Substitutions in a nanobody against a Gilliamella single-stranded DNA-binding protein

The surface covered by the nanobody had two neighboring parts: a helix rich in glutamate, and a pair of strands exposing hydrophobic side chains and an aspartate. It belonged to a single-stranded DNA-binding protein from an unclassified Gilliamella. All structures and binding changes described here came from computation, and none was checked by experiment.

Target sequence: MKNRVNLIGRLGKDAQLIITKNDSFMLAFSVATGGNKTLWHDVVFFNEEKIEKLESFLKKGALVDIEGYLNPREYERGGNTYKTCSVVANKILILDKPKDKEQPANIEQHHEYTSSINDVTIYDDDIPF

Starting nanobody: QVQLVESGGGSVQAGGSLRLSCAASGVTSRIFIMGWFRQAPGKQREFVAAIIIKSGSTYYADSVKGRFTITRDNAKNTMYLQMDSLKPEDTAVYYCNAGAYLSPGSSEKYWGQGTQVTVSS

Predicted complex (target, then binder):
Amino acid sequence: MKNRVNLIGRLGKDAQLIITKNDSFMLAFSVATGGNKTLWHDVVFFNEEKIEKLESFLKKGALVDIEGYLNPREYERGGNTYKTCSVVANKILILDKPKDKEQPANIEQHHEYTSSINDVTIYDDDIPF
Amino acid sequence: QVQLVESGGGSVQAGGSLRLSCAASGVTSRIFIMGWFRQAPGKQREFVAAIIIKSGSTYYADSVKGRFTITRDNAKNTMYLQMDSLKPEDTAVYYCNAGAYLSPGSSEKYWGQGTQVTVSS
Repeated sequence: MKNRVNLIGRLGKDAQLIITKNDSFMLAFSVATGGNKTLWHDVVFFNEEKIEKLESFLKKGALVDIEGYLNPREYERGGNTYKTCSVVANKILILDKPKDKEQPANIEQHHEYTSSINDVTIYDDDIPF
Repeated sequence: QVQLVESGGGSVQAGGSLRLSCAASGVTSRIFIMGWFRQAPGKQREFVAAIIIKSGSTYYADSVKGRFTITRDNAKNTMYLQMDSLKPEDTAVYYCNAGAYLSPGSSEKYWGQGTQVTVSS
């Protein structure tokens, strides 16, 4: 069985610290890829002890190389079931630090793609891998 | 290996303020994150605030943003939660929490015993 994703792209806003069901911390953020048409990917990172090394660099405009896997999920909101897909990052490399005063052009579009992250209280930090 | 002791809880009227403290002792050099959680009777424990030790970055639950402020005194190994504009729904037992490195790729979570905060109308 194989489930592998590699992404190189930029953060549209600062990574968020999210709490799992087991009261552990994780990072959640969106990554923009593509050329003329921007594609947004929701990324989550569960390795709590590495958060300290990464969180200050996972800022708006940072260029990152992500190795991970696809995690399709369902969540409930307002009595409705929704489907989402996130990339669970196993490895994050910071390729380029965010520039001072930089504002990425597509910042407003990111909010809509990260709405499922805001409901991350259903995330389980016991990912089988 | 790490012990956490909360203090500063008590009773206050709505609109009042309290400041909680969490003193860390033991092998504190390995702590990378500290935070506050709270639990009201019959409810799930919920996140309140956290601070990343190295960067000083702070994070807050939406329900407390703008009213609560988390800080840390590095010299005293003590974390504080300043709680302003308190509401009755803030009534809970507040727990200090810390994540510390254990070994490469491994960490451990530590919890205090909790301090009661009661906000009356």

Numbering runs sequentially along each chain rather than by an antibody scheme. At the start, the binder's F37, F47, I33 and A50 lay against target F25, with the first two also reaching I19. Framework R45 formed a salt bridge with target D23. On the helix, binder F32 and Y101 covered the region around E49 and E52, while S55, S57 and Y59 hydrogen-bonded to E55. Each step altered binder residues in the baseline, the best design so far.

Step 1 combined S to R at position 55, S to I at 57 and S to D at 106, and gave a predicted loss. The variant could not be placed reliably on the target. Both CDR2 serines had hydrogen-bonded to target E55. Isoleucine has no hydroxyl to offer, and arginine, despite its suitable charge, may have been too long. The starting design remained the baseline.

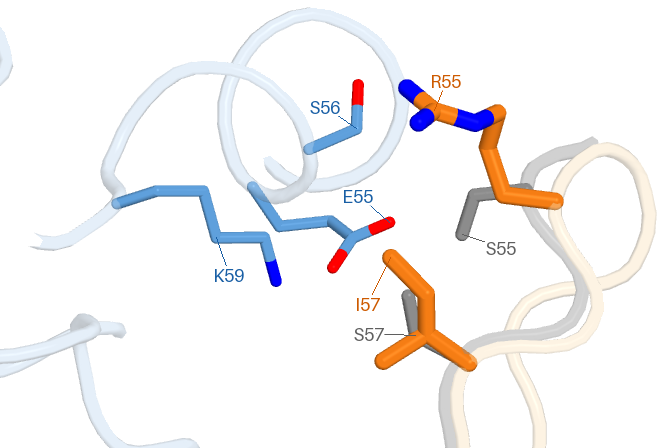
S to R at 55 and S to I at 57 are overlaid on the earlier pose near target E55, S56 and K59, with old side chains gray, new ones orange and target residues blue. These views use one predicted model apiece and draw its polar contacts as dashes; the description keeps to bonds found in a majority of the models.

Step 2 changed F to P at position 32, I to K at 53 and K to R at 109, and scored above the baseline. Where lysine had only grazed the target, R109 in CDR3 lay against F25 and formed a salt bridge with E48. Arginine's broad, flat charged group suits such a spot between a ring and a carboxylate. Binder P32 kept contact with E49 and E52 but not E48, and K53 just reached E52. Elsewhere, binder R30 and K54 gained polar bonds to E52, while Y101 lost one. All three substitutions were carried forward, their individual shares unknown.

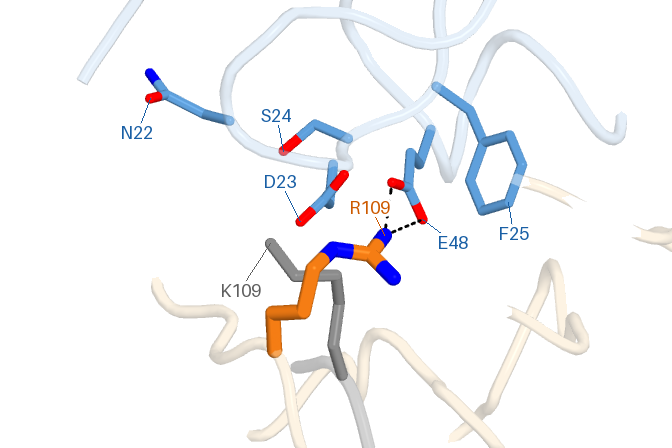
K to R at 109 is shown with target D23, S24, F25 and E48.

Step 3 introduced I to Y at position 52, S to L at 55 and R to P at 109, which together were expected to reduce affinity. No dependable pose emerged. Binder I52 had rested against target E52 and E55, where tyrosine might crowd the helix. Leucine could not replace the serine's hydrogen bond to E55, nor proline the arginine's salt bridge to E48. The baseline stood.

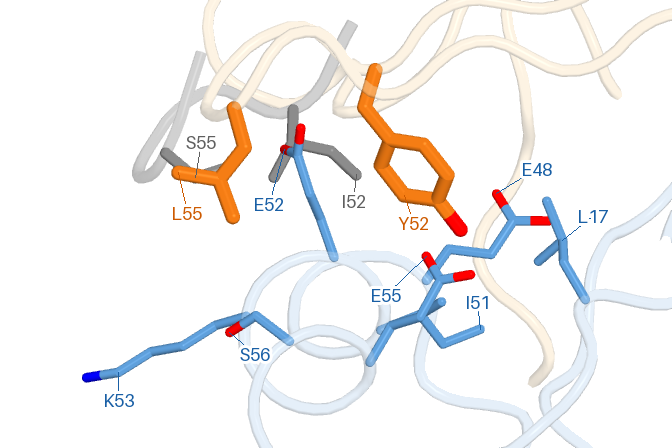
I to Y at 52 and S to L at 55 appear beside target L17, I51, E52 and E55.

In step 4, R to E at position 30, A to I at 50 and Y to L at 59 brought a large predicted loss and were discarded. The model left the binding geometry unresolved. Binder R30 had paired with target E49 and E52, so a glutamate there would probably be repelled. Isoleucine added bulk where alanine already met F25, and leucine lacked the hydroxyl that had bonded to E55.

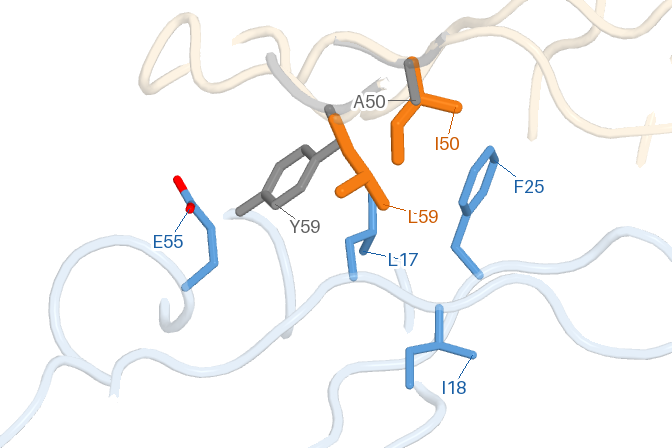
Y to L at 59 and A to I at 50 are superimposed on the earlier pose by target L17, F25 and E55.

Step 5 paired I to V at position 33 with Y to W at 101. It scored far below the baseline, without a trustworthy pose, and was dropped. Binder I33 had touched target F25 and E48, and Y101 had lain against E49. Valine may have left a gap, or the larger tryptophan ring may have fitted poorly. Both looked conservative, but they were not tested apart.

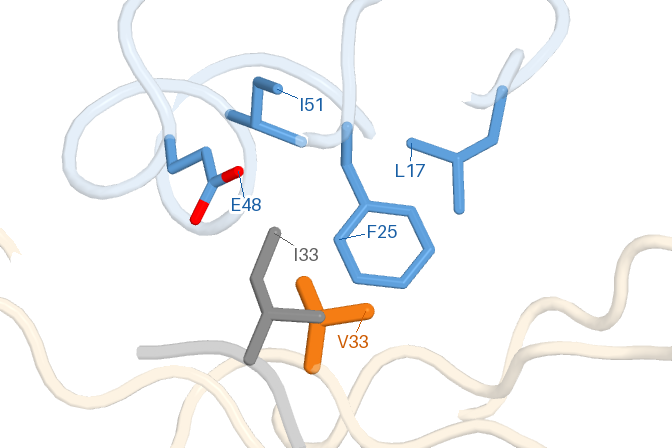
I to V at 33 is shown among target L17, F25, E48 and I51.

For step 6, S to F at position 55 and G to D at 99, the predicted loss was large. The binder's placement was uncertain, and neither substitution was kept. Phenylalanine removed a hydrogen-bond donor for target E55, while aspartate put a negative charge where glycine had skirted E48. Every larger residue tried at 55 had now accompanied a predicted loss, though always alongside other substitutions.

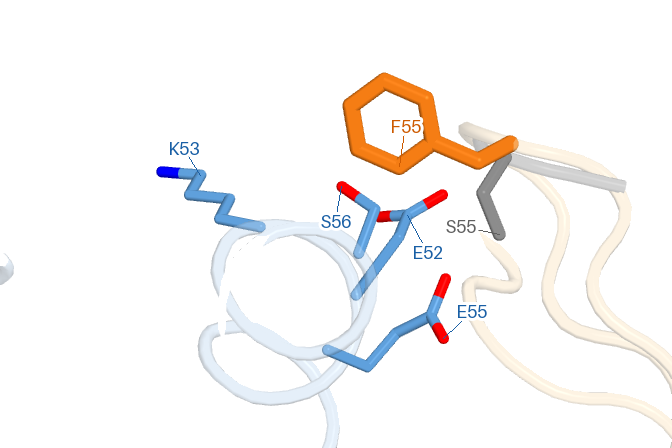
S to F at 55 is laid onto the earlier pose near target E52, E55 and S56.

Step 7 made G to D at position 105, E to Y at 108 and R to K at 109, and was expected to reduce affinity sharply. It yielded no reliable complex and was set aside. Binder G105 and E108 had made no steady target contact, and lysine kept the charge that had paired with target E48. The contacts therefore offered little explanation, although a change in CDR3 shape was possible.

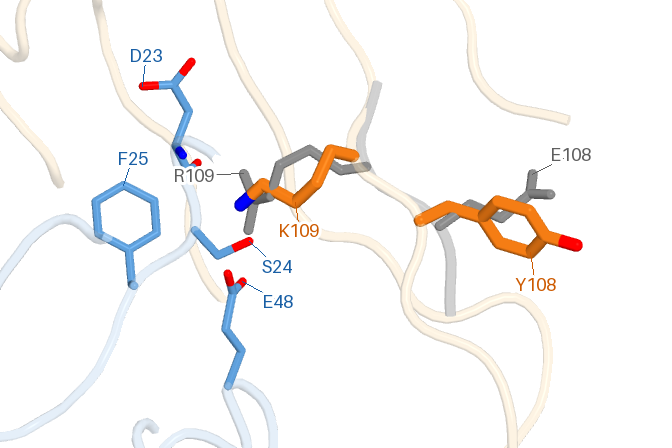
R to K at 109 and E to Y at 108 are overlaid on the earlier pose with target D23, F25 and E48.

Step 8 substituted R to N at both positions 30 and 109, scoring far below the baseline. No convincing pose was found. The arginines had formed salt bridges along the target helix, R30 with E49 and E52, and R109 with E48. Short, neutral asparagine could supply neither their reach nor their charge, a plausible reason for the result. Both arginines stayed.

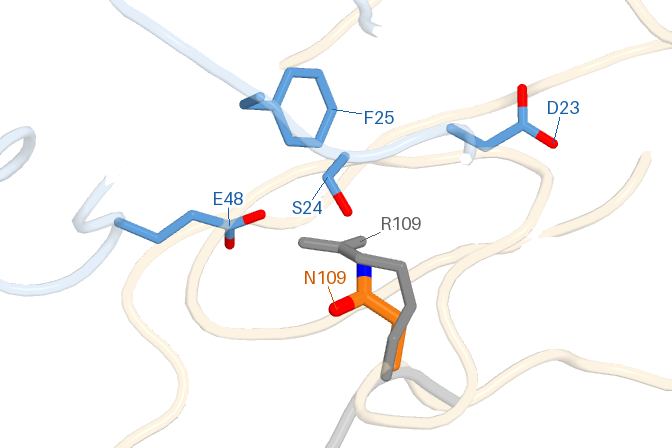
R to N at 109 is superimposed on the earlier pose beside target D23, F25 and E48.

With P to V at position 32, K to R at 53 and Y to H at 59, step 9 produced a large predicted loss and was not retained. Its pose was too uncertain to interpret. Binder Y59 had spanned both parts of the site, its ring on target L17 and its hydroxyl at E55, and histidine may have been too short to do both. Valine could also have reshaped CDR1 where proline had met E49 and E52.

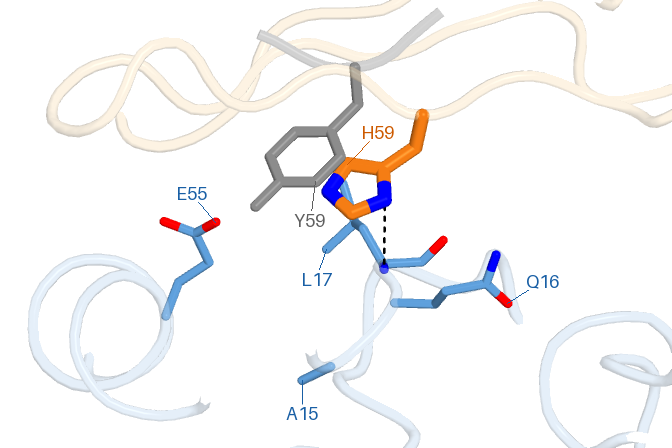
Y to H at 59 appears with target A15, Q16, L17 and E55.

Step 10 tried I to M at position 33, K to F at 54 and G to Y at 99. Affinity was expected to fall substantially, and the baseline was unchanged. The variant had no well-defined placement. Phenylalanine removed a positive charge next to target E52, methionine altered the shape presented to F25, and tyrosine added a ring near E48. Any of these might have disturbed the fit.

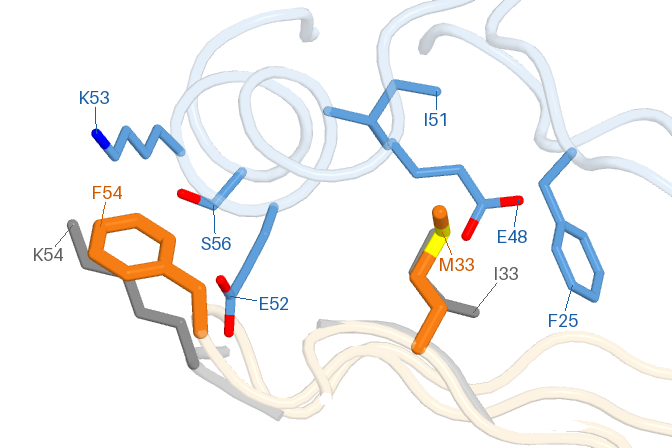
I to M at 33 and K to F at 54 are laid onto the earlier pose near target F25, E48, I51 and E52.

Step 11 combined P to F at position 32, Y to R at 101 and R to K at 109, and scored about level with the baseline. Binder F32 regained target E48, R101 traded tyrosine's contact with E49 for a salt bridge to E52, and K109 still paired with E48. Meanwhile, R30 lost its bridge to E52, so the changes may have cancelled. The variant was not adopted, but it showed that lysine at 109 could be tolerated.

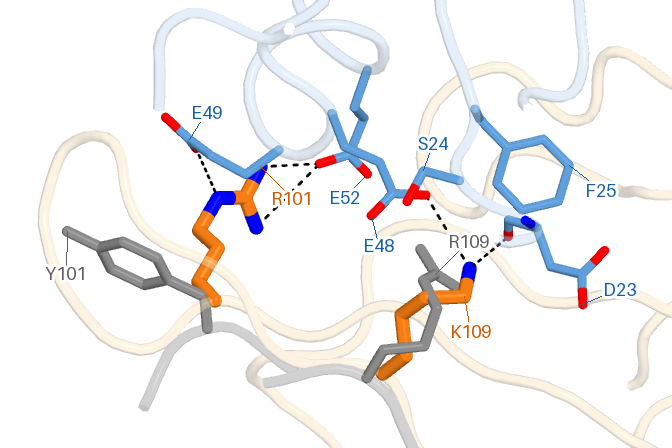
R to K at 109 and Y to R at 101 are shown with target D23, F25, E48, E49 and E52.

In step 12, G to D at position 105 and S to T at 106 gave a predicted gain. Neither CDR3 position touched the target steadily before or after, but binder Y101 acquired a hydrogen bond to the backbone of target E48. The effect was presumably indirect, perhaps through loop shape. Both substitutions entered the baseline. With D105 and K109 each tolerated in some setting, Y108 became the main suspect for step 7.

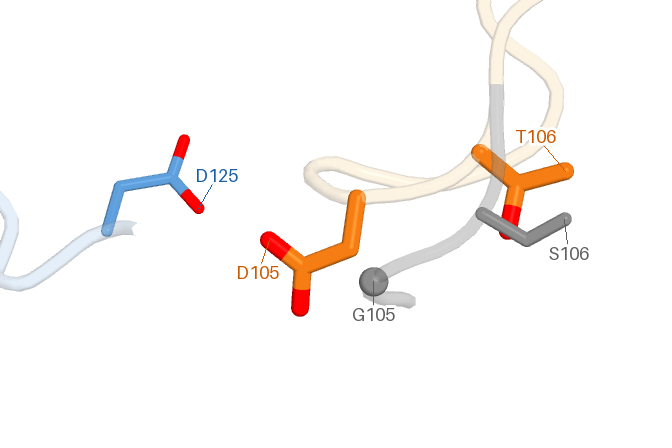
G to D at 105 and S to T at 106 are drawn with target D125.

Step 13 made S to D at position 29, P to F at 32 and G to L at 99, and was expected to enhance affinity greatly. Binder L99 settled against target E48, which glycine had hardly reached. F32 covered the same glutamates as proline had in this baseline, and D29 stayed off the target. Binder I33 shifted from E48 to I51, Y101 hydrogen-bonded to E52, and S107 formed a backbone hydrogen bond with E49. R30 lost its salt bridges, so these were evidently dispensable here.

Leucine plausibly filled space along the nonpolar stem of E48, a job less suited to the charged aspartate or bulky tyrosine tried earlier. Its contribution was not isolated, and all three substitutions went forward.

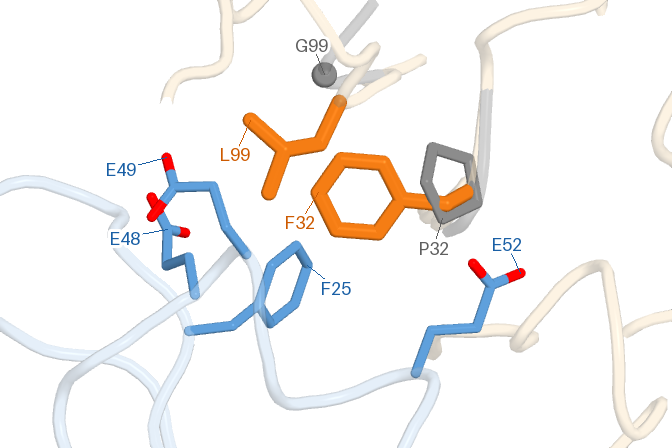
P to F at 32 and G to L at 99 are shown by target F25, E48, E49 and E52, with the old binder laid onto the new pose.

Step 14, with Y to Q at position 59, P to S at 104 and S to T at 107, scored below the baseline. Binder Q59 still touched target L17 and bonded to its backbone, but gave up the hydrogen bond to E55. T107 stayed against E49 without serine's hydrogen bonds, and S104, like proline, only brushed it. Binder I33 also lost I51, and F37 lost F25. This loosening probably outweighed the new contacts, and nothing was kept.

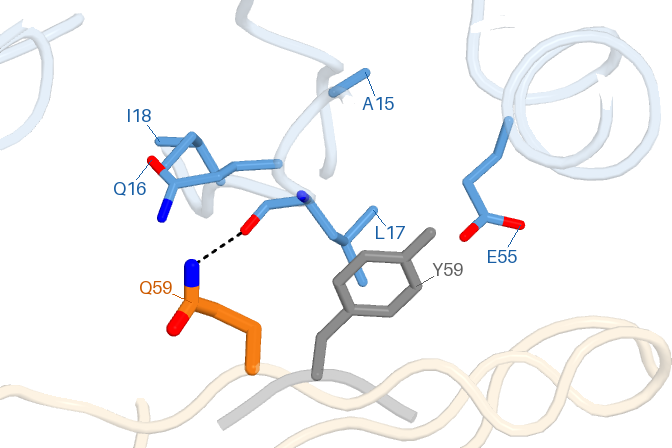
Y to Q at 59 appears beside target Q16, L17, I18 and E55.

Step 15 changed M to E at position 34, K to R at 53 and S to T at 103, with essentially no predicted change. Binder positions 34 and 103 remained clear of the target, and R53 grazed E52 as lysine had. This made R53 a less likely cause of the predicted loss in step 9. The baseline was retained.

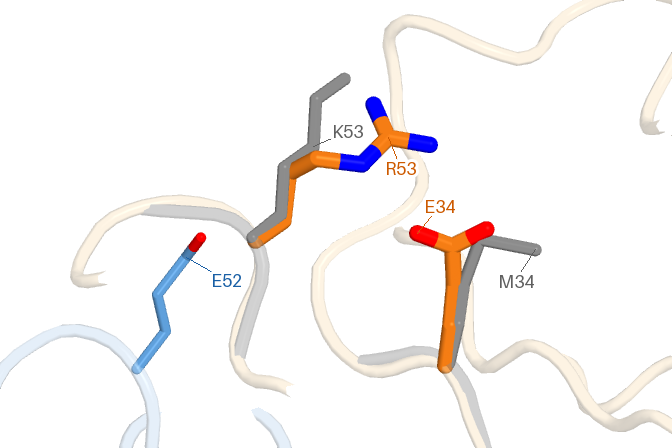
K to R at 53 and M to E at 34 are shown with target E52, the old binder overlaid on the new pose.

The best design overall came from step 13 and scored far above the start, with a confidently modelled interface. It carried D29, K53, L99, D105, T106 and R109, with the original F32 restored.

Final nanobody: QVQLVESGGGSVQAGGSLRLSCAASGVTDRIFIMGWFRQAPGKQREFVAAIIKKSGSTYYADSVKGRFTITRDNAKNTMYLQMDSLKPEDTAVYYCNALAYLSPDTSERYWGQGTQVTVSS

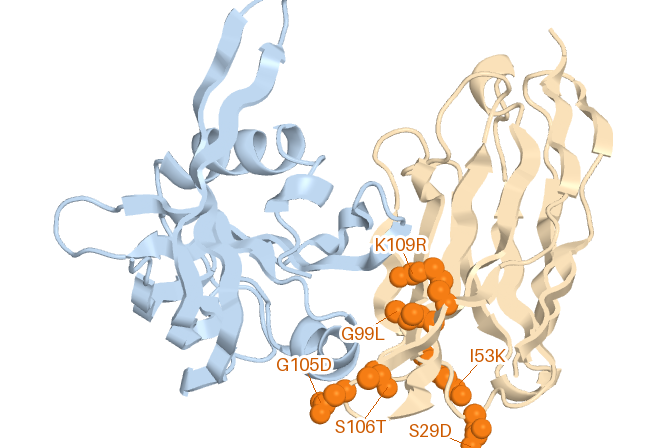
The final complex is shown with the target pale blue, the binder pale orange and side chains differing from the start as orange spheres.

On the target's strands, the predictions favored hydrophobic cover for I19 and F25, supplied by binder I33, F37, F47 and A50, with R45 and W111 meeting D23. On the helix, they favored nonpolar bulk against the glutamate side chains, from binder F32, I52 and L99, together with well-placed polar partners. These were a positive residue at 109 for E48, serine at 107 for E49, Y101 and K54 for E52, and small hydroxyl side chains at 55 and 57 for E55. Tyrosine at 59 linked target L17 to E55.

The predictions disfavored variants that enlarged position 55, replaced Y59 or I33, removed the charge at 109, or put acidic residues directly against the glutamates. Added aspartates away from the contact surface were tolerated. Because substitutions always came in groups, these preferences remained inferences about individual positions.